# Fitting an antibody to Plasmodium falciparum thioredoxin 2

A tryptophan presents its broad ring on a loop of thioredoxin 2 from Plasmodium falciparum. Together with a second loop and a helical stretch rich in charges, it forms the site for an antibody Fv.

Target sequence: LRMFKKVPRLQQNGSNIINGVNMKNTVIVLYFFAKWCQACTMQSTEMDKLQKYYGKRIYLLKVDLDKNESLARKFSVKSLPTIILLKNKTMLARKDHFVSSNDLIALIKKHL

Starting antibody: VH: QVQLQESGPGLVKPSETLSLTCTVSGFSGEPLVIHWVRQAPGKGLEWLGVIDDEGDKSYNTPFTSRLTISVDTSKNQFSLKLSSVTAADTAVYYCAREFFGAFDHWGQGTLVTVSS VL: EIVLTQSPDFQSVTPKEKVTITCRASQSVGAYLHWYQQKPDQSPKLLIKHASVLVSGIPSRFSGSGSGTDFTLTINSLEAEDAATYYCQQGQSTPFTFGQGTKLEIK

The predicted pose of the binder on its target:
Amino acid sequence: LRMFKKVPRLQQNGSNIINGVNMKNTVIVLYFFAKWCQACTMQSTEMDKLQKYYGKRIYLLKVDLDKNESLARKFSVKSLPTIILLKNKTMLARKDHFVSSNDLIALIKKHL
Amino acid sequence: QVQLQESGPGLVKPSETLSLTCTVSGFSGEPLVIHWVRQAPGKGLEWLGVIDDEGDKSYNTPFTSRLTISVDTSKNQFSLKLSSVTAADTAVYYCAREFFGAFDHWGQGTLVTVSS
Amino acid sequence: EIVLTQSPDFQSVTPKEKVTITCRASQSVGAYLHWYQQKPDQSPKLLIKHASVLVSGIPSRFSGSGSGTDFTLTINSLEAEDAATYYCQQGQSTPFTFGQGTKLEIK
């Protein structure tokens, strides 16, 4: 399990988009995108494939940067697309570029 | 509600070094990318350079020999030094925060006059 | 260096009318073109980011369009408080650059 140095306060903040939901032992997938992000069209297709593959075994949160700038800043999102995997308030992985659904499927499998 | 505030001497003699500080507050620990922009009286906006909170920086080409931008992360302070100033360096100096290429927060600006 | 050229340099406009300001880039900036309003003795204020995204708190009479090299800021039904100088800025690559500005006055 690769440890990341810092996980933002959103996991302890009651007002975030994953606020109020206890996702114990569930892999949460944060997908940051924007309408003006050219690579995000392709990434969104891959995220749909990921959701179809895992169904309820993951919780996919599609985060529009332009509507959630504070959350993006808290996760230090500096490029799009950005995909962050979380479980039990721990960051499992971070991808700051396009990533295929097959690669995400394999990566998530290690943590189920 | 990020807030930026420029500070420094308002008057600098020709050939000396202009030195400014930008103090950043009201952020929740997110990474900062701070730019310096100036505006001569009655003129347009001129980009000077950028630095992030890790110290990575880039300068506008005309200023590479005279400009130094730095950061002190323990104080959330970003500094600008411009050496060998002339009257052409008289301007309002701004610091601004970048997010994905846009400047979403600006300091109020500080006028620096270069005069003997 | 990417040069941004605004048009017009100056415009005097009657309230309630539509205002269009253009910005042309010397090479493509993708969607990384942003618009600012600056009133006398004030800092610039971000209005539109990434060509067309309206910043929170900015009146909906402001809109932006374009991509690549040709961009437009539109004010639909000008108000007296919109008298200001407007700048475009590219954030595609350093050095970041600004247009020369468009001064807007109310008749």

Nobody has measured binding here; every structure and outcome is a computed prediction. Numbering is sequential along each chain. Antibody residues are marked heavy or light, and all others belong to the target.

## CDR-H3 and the light-chain loops

Round 1 makes the swaps heavy R97→Q/F100→M, both in CDR-H3. The arginine lies against the like-charged R73, while the phenylalanine touches W36, L65 and the loop from V77 to L80. Which direction does predicted binding move? Slightly upward, so this becomes the working design.

The pose shifts: the glutamine only grazes R73, and the methionine keeps L65 and the loop but leaves W36. Reduced charge repulsion may help, though neither swap is tested alone.

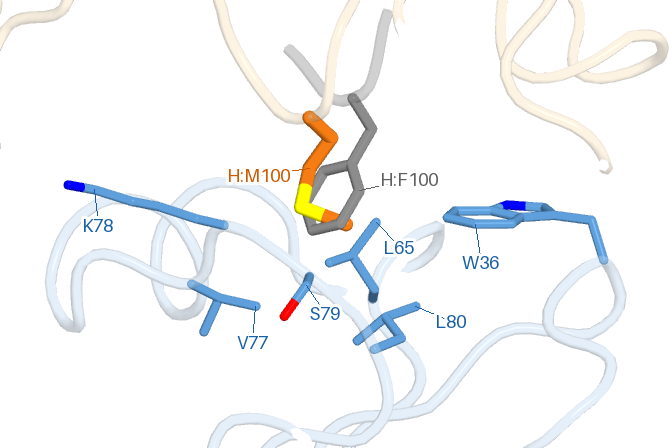
Heavy F100→M is shown with the old side chain gray, the new one orange, and target W36, L65 and V77 to L80 blue. These views use one predicted model apiece and draw its polar contacts as dashes; the text counts only contacts that most of the models share.

Round 2 tries heavy M100→F/light F96→W. The methionine rests on L65 and V77 to L80, and light F96, in CDR-L3, has no lasting contact. Is this variant predicted to outperform the working design at binding? No, it underperforms and is dropped.

The restored ring reaches W36, but the pose shifts, parting light A31 from W36 and heavy F99 from A72. The new tryptophan finds no steady partner, so any effect it has is probably indirect.

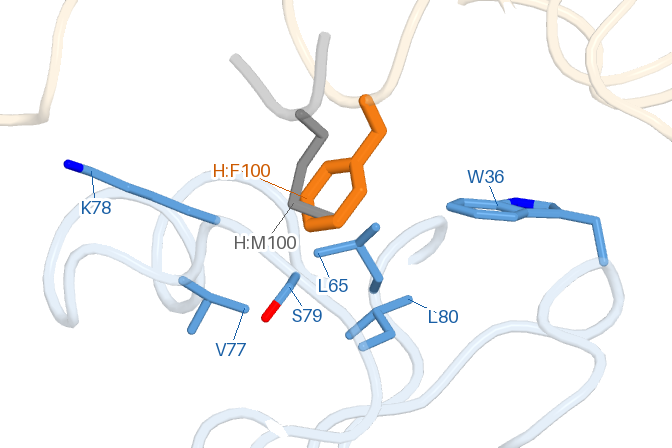
Heavy M100→F appears beside target W36, L65 and V77 to L80.

Round 3 brings heavy D104→A/light P95→L. The CDR-H3 aspartate forms a salt bridge with R73, while the CDR-L3 proline has no stable contact. Is modelled binding preserved, improved or reduced? Probably reduced, and the working design stays.

Alanine merely brushes R73, and the shifted pose brings CDR-H1 against V7 and R9. Those gains may not repay the lost salt bridge.

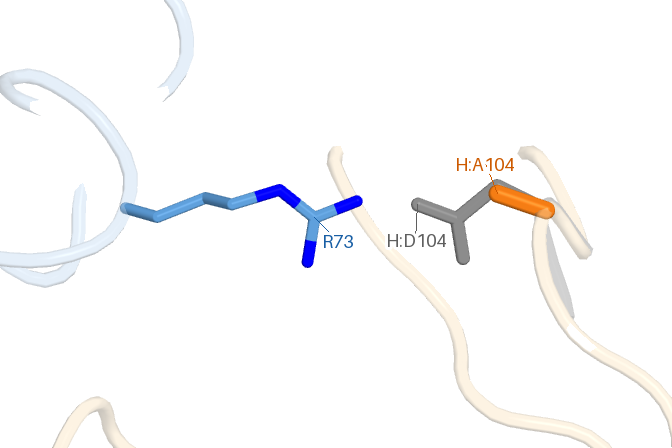
Heavy D104→A is shown near target R73, with the old binder laid onto the new pose.

Round 4 combines heavy M100→F/light S52→T. The methionine lies along L65 and V77 to L80, and the CDR-L2 serine has no regular partner. Would the pair tighten or loosen the predicted grip? Loosen it slightly, so neither is kept.

Phenylalanine reaches W36 and threonine skims K35, but light A31 and light Y32 both lose W36. Much as in round 2, the ring may gain that contact at the light chain's expense in this setting.

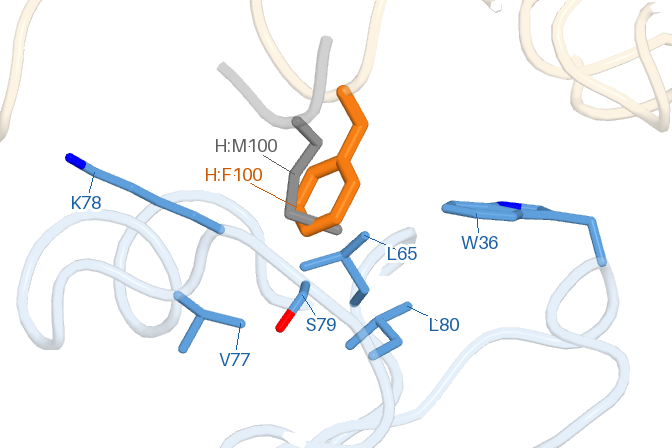
Target W36, L65 and V77 to L80 are drawn around heavy M100→F.

Round 5 makes heavy E54→D/heavy D104→A/light V53→I/light G91→A. Heavy D104 pairs with R73 and light V53 touches D66; the others make no steady contact. Is predicted binding enhanced? No, it is greatly diminished, and the swaps are discarded.

The antibody cannot be placed reliably, leaving no new contacts to read. Losing the R73 salt bridge again is a plausible contributor, but any of the swaps could share the blame.

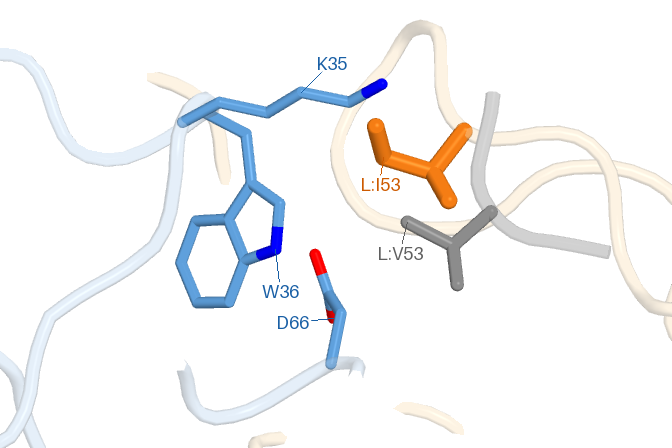
Light V53→I is shown with target K35, W36 and D66.

## The helical stretch around E69

Round 6 tests heavy F99→Q/light K49→N. The CDR-H3 ring sits against L65, A72 and R73, and the framework lysine forms a salt bridge with E69. Which way does computed binding move? Sharply downward, leaving the working design in place.

No dependable pose emerges. Neutral amides offer neither a broad nonpolar face nor a positive charge, so packing and charge pairing probably suffer together.

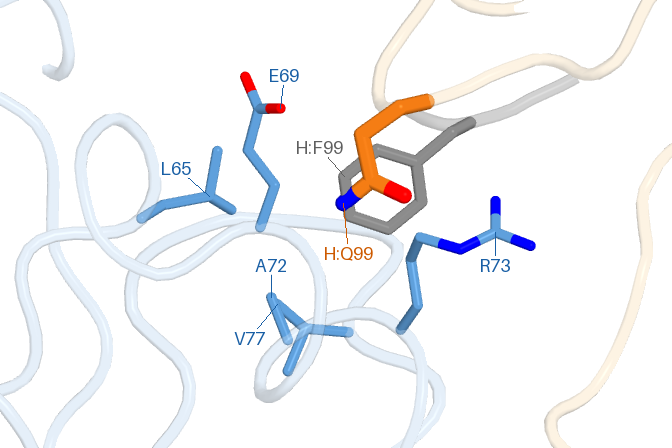
Heavy F99→Q appears with target L65, E69, A72, R73 and V77.

Round 7 changes CDR-H3 with heavy Q97→R/F99→Y/M100→F/A102→K. Beforehand, the glutamine grazes R73, the phenylalanine meets L65, A72 and R73, the methionine covers L65 and V77 to L80, and the alanine has no steady partner. Does this variant outperform the working design in predicted binding? Yes, and it takes over that role.

In a shifted pose, heavy Y99 touches L65, E69 and R73 and hydrogen-bonds to the V77 backbone, while heavy K102 forms a salt bridge with E69. The other swaps restore starting residues, returning heavy F100 to W36 and heavy R97 to R73. The new polar links plausibly outweigh the renewed repulsion, though their separate effects are unknown.

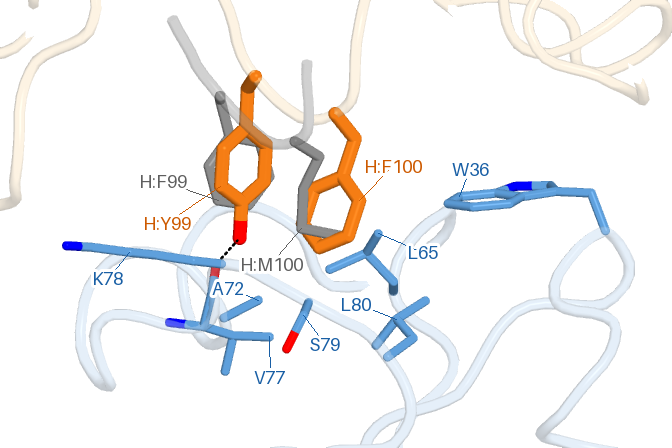
Heavy F99→Y/M100→F is shown among target W36, L65, A72 and V77 to L80.

## The rim from W36 to E69

Round 8 introduces light A31→L/H50→T, in CDR-L1 and CDR-L2. Both old residues lean on W36. Is predicted binding preserved, improved or reduced? Greatly reduced, so the pair is set aside.

The antibody's placement becomes uncertain. Threonine may be a poor substitute for histidine's flat ring against tryptophan, and leucine may crowd a space that suits alanine.

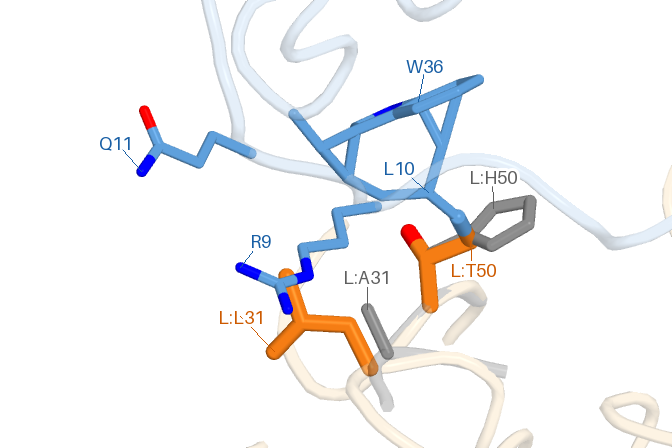
Light A31→L/H50→T is shown with target R9, L10, Q11 and W36, the old binder laid onto the new pose.

Round 9 applies heavy P31→I/heavy K102→Y/light A31→N/light V53→I. The CDR-H1 proline touches S76 and K78, the lysine pairs with E69, the alanine meets W36, and the valine meets D66. Would these swaps tighten or loosen the modelled grip? Loosen it considerably, and none carries forward.

Heavy I31 adds F4, light N31 stays on W36, and light I53 only skims W36 and D66. Heavy Y102 offers E69 a hydrogen bond in place of a salt bridge. Losing that charge pairing may be costly, even though CDR-H2 gains contacts elsewhere.

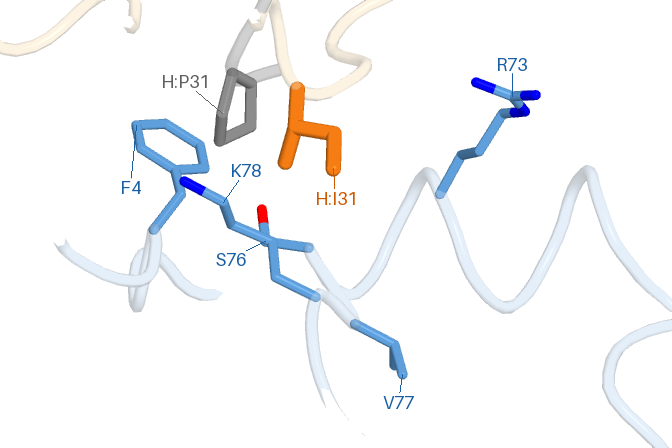
Heavy P31→I appears beside target F4, R73 and S76 to K78.

Round 10 pairs heavy K102→R/light H50→I. The lysine bridges to E69, and the histidine rests against W36. Is binding expected to be enhanced? No, it is much diminished, and the working design holds.

There is no trustworthy pose to inspect. Since arginine keeps the positive charge, suspicion falls on losing the histidine ring, as in round 8, although arginine's larger head could also fit poorly.

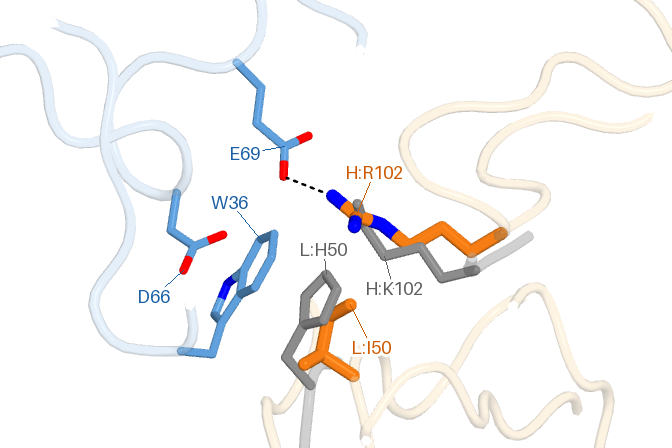
Heavy K102→R/light H50→I is drawn with target W36, D66 and E69.

## The K78 loop and its neighbours

Round 11 makes heavy P31→L/K57→T. The proline lies against S76 and K78, while the CDR-H2 lysine has no lasting contact. Which direction does predicted binding take? Upward, and both swaps join the working design.

Leucine keeps the proline's partners and threonine finds none, but heavy D53 and heavy E54 now form salt bridges with K78. Replacing proline may let the loops settle differently, or removing a nearby positive charge may free these acids to engage the target.

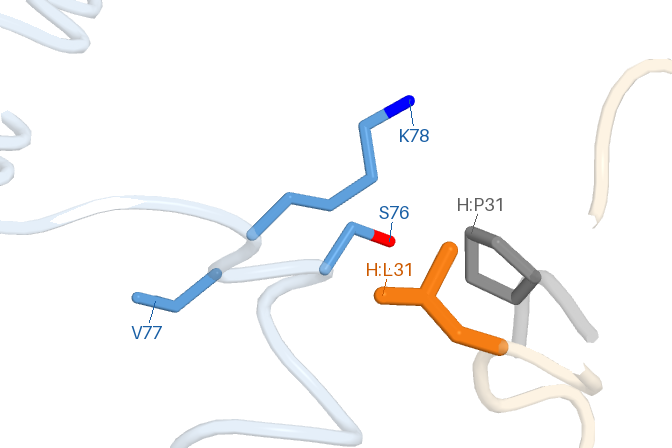
Heavy P31→L is shown next to target S76, V77 and K78.

Round 12 tries heavy Y99→F/light V53→I. The tyrosine contacts L65, E69, R73 and V77, hydrogen-bonding to the V77 backbone, and the valine touches D66. Is this variant predicted to outperform the working design at binding? No, it underperforms slightly and is dropped.

Phenylalanine keeps the helical contacts and adds A72 but loses V77, while isoleucine touches K35 and D66. This suggests that the ring does much of the work and the hydroxyl adds a little, with the light-chain swap clouding the comparison.

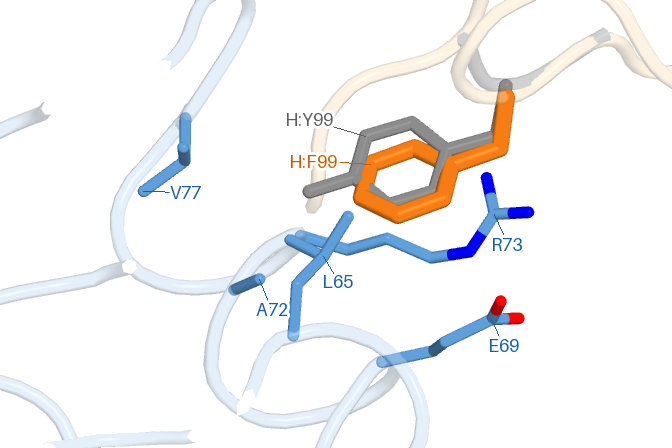
Heavy Y99→F appears among target L65, E69, A72, R73 and V77.

Round 13 brings heavy F100→M/light K49→Y. The phenylalanine spans W36, L65 and V77 to L80. The lysine lies against D66, hydrogen-bonds to its backbone and forms a salt bridge with E69. Is computed binding preserved, improved or reduced? Reduced, so the working design stands.

Methionine retains all the ring's partners, whereas tyrosine makes only glancing contact with D66 and E69. The lost lysine therefore seems the likelier cause.

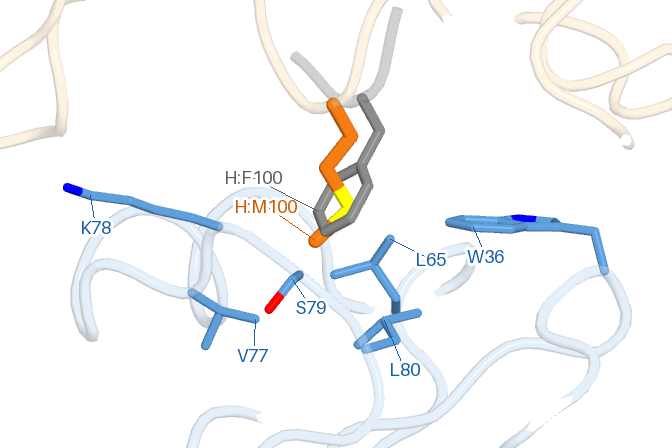
Heavy F100→M is drawn against target W36, L65 and V77 to L80.

Round 14 applies heavy E30→D/R97→E/F100→H/K102→Y. The glutamate and arginine both touch R73, the phenylalanine spans W36, L65 and V77 to L80, and the lysine pairs with E69. Would this tighten or loosen the expected grip? Loosen it greatly, and nothing is kept.

No convincing pose results. An acid near R73 looks attractive on paper, but any benefit may be swamped by a more polar ring at heavy 100 and the missing charge at heavy 102.

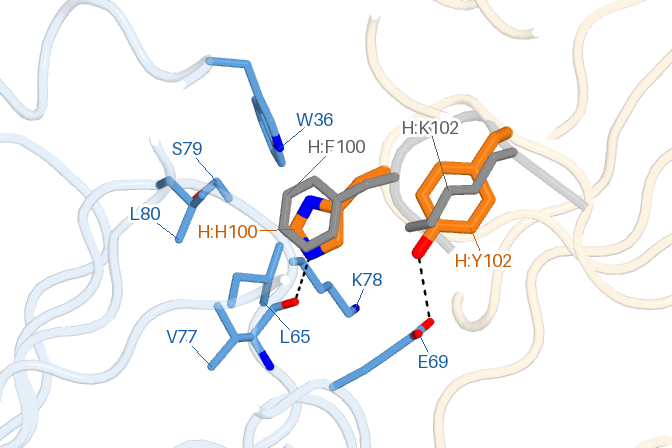
Heavy F100→H/K102→Y is shown with target W36, L65, E69 and V77 to L80.

Round 15 tests heavy Y99→Q/light V53→W. The tyrosine lies on L65, E69, R73 and V77 and bonds to the V77 backbone, while the valine sits against D66. Is predicted binding enhanced? No, it is severely diminished, and the working design is unchanged.

The complex has no reliable arrangement. As in round 6, glutamine probably cannot replace a ring at heavy 99, though the bulky tryptophan could also interfere.

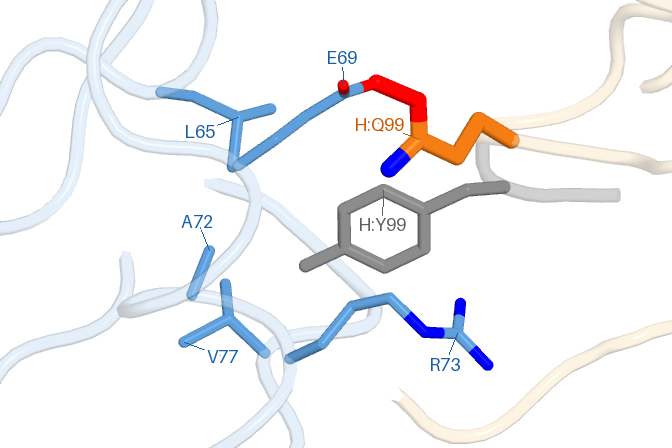
Heavy Y99→Q appears beside target L65, E69, A72, R73 and V77.

## The whole interface

The best design comes from round 11 and is predicted to bind far better than the start. It carries heavy P31→L/K57→T/F99→Y/A102→K with the original light chain.

Final sequence: VH: QVQLQESGPGLVKPSETLSLTCTVSGFSGELLVIHWVRQAPGKGLEWLGVIDDEGDTSYNTPFTSRLTISVDTSKNQFSLKLSSVTAADTAVYYCAREYFGKFDHWGQGTLVTVSS VL: EIVLTQSPDFQSVTPKEKVTITCRASQSVGAYLHWYQQKPDQSPKLLIKHASVLVSGIPSRFSGSGSGTDFTLTINSLEAEDAATYYCQQGQSTPFTFGQGTKLEIK

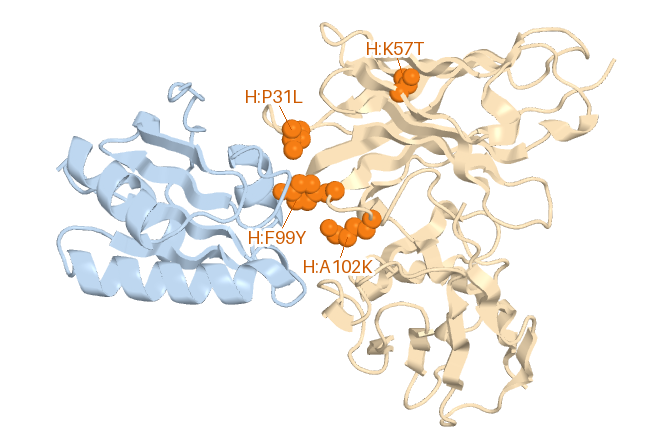
The whole final complex shows the target in pale blue and the binder in pale orange, with side chains that differ from the start as orange spheres.

Because swaps always come in groups here, the preferences at each position are inferences. At the centre, the predictions favor an aromatic ring at heavy 99, preferably a tyrosine that reaches the V77 backbone. Beside it, heavy 100 suits a large nonpolar side chain, phenylalanine or methionine, against L65 and V77 to L80.

Around this core they favor complementary charges: lysines at heavy 102 and light 49 for E69, aspartate at heavy 104 for R73, and acids at heavy 53 and 54 for K78, accompanied by heavy L31 and heavy T57. Heavy R97 is tolerated beside R73 despite its like charge. At the rim, they favor keeping the rings of light Y32 and light H50 against W36, and a compact valine at light 53 against D66.

The predictions argue against glutamine at heavy 99, non-aromatic replacements for light H50, extra bulk at light 53, and neutralizing the salt-bridge partners of E69 or R73.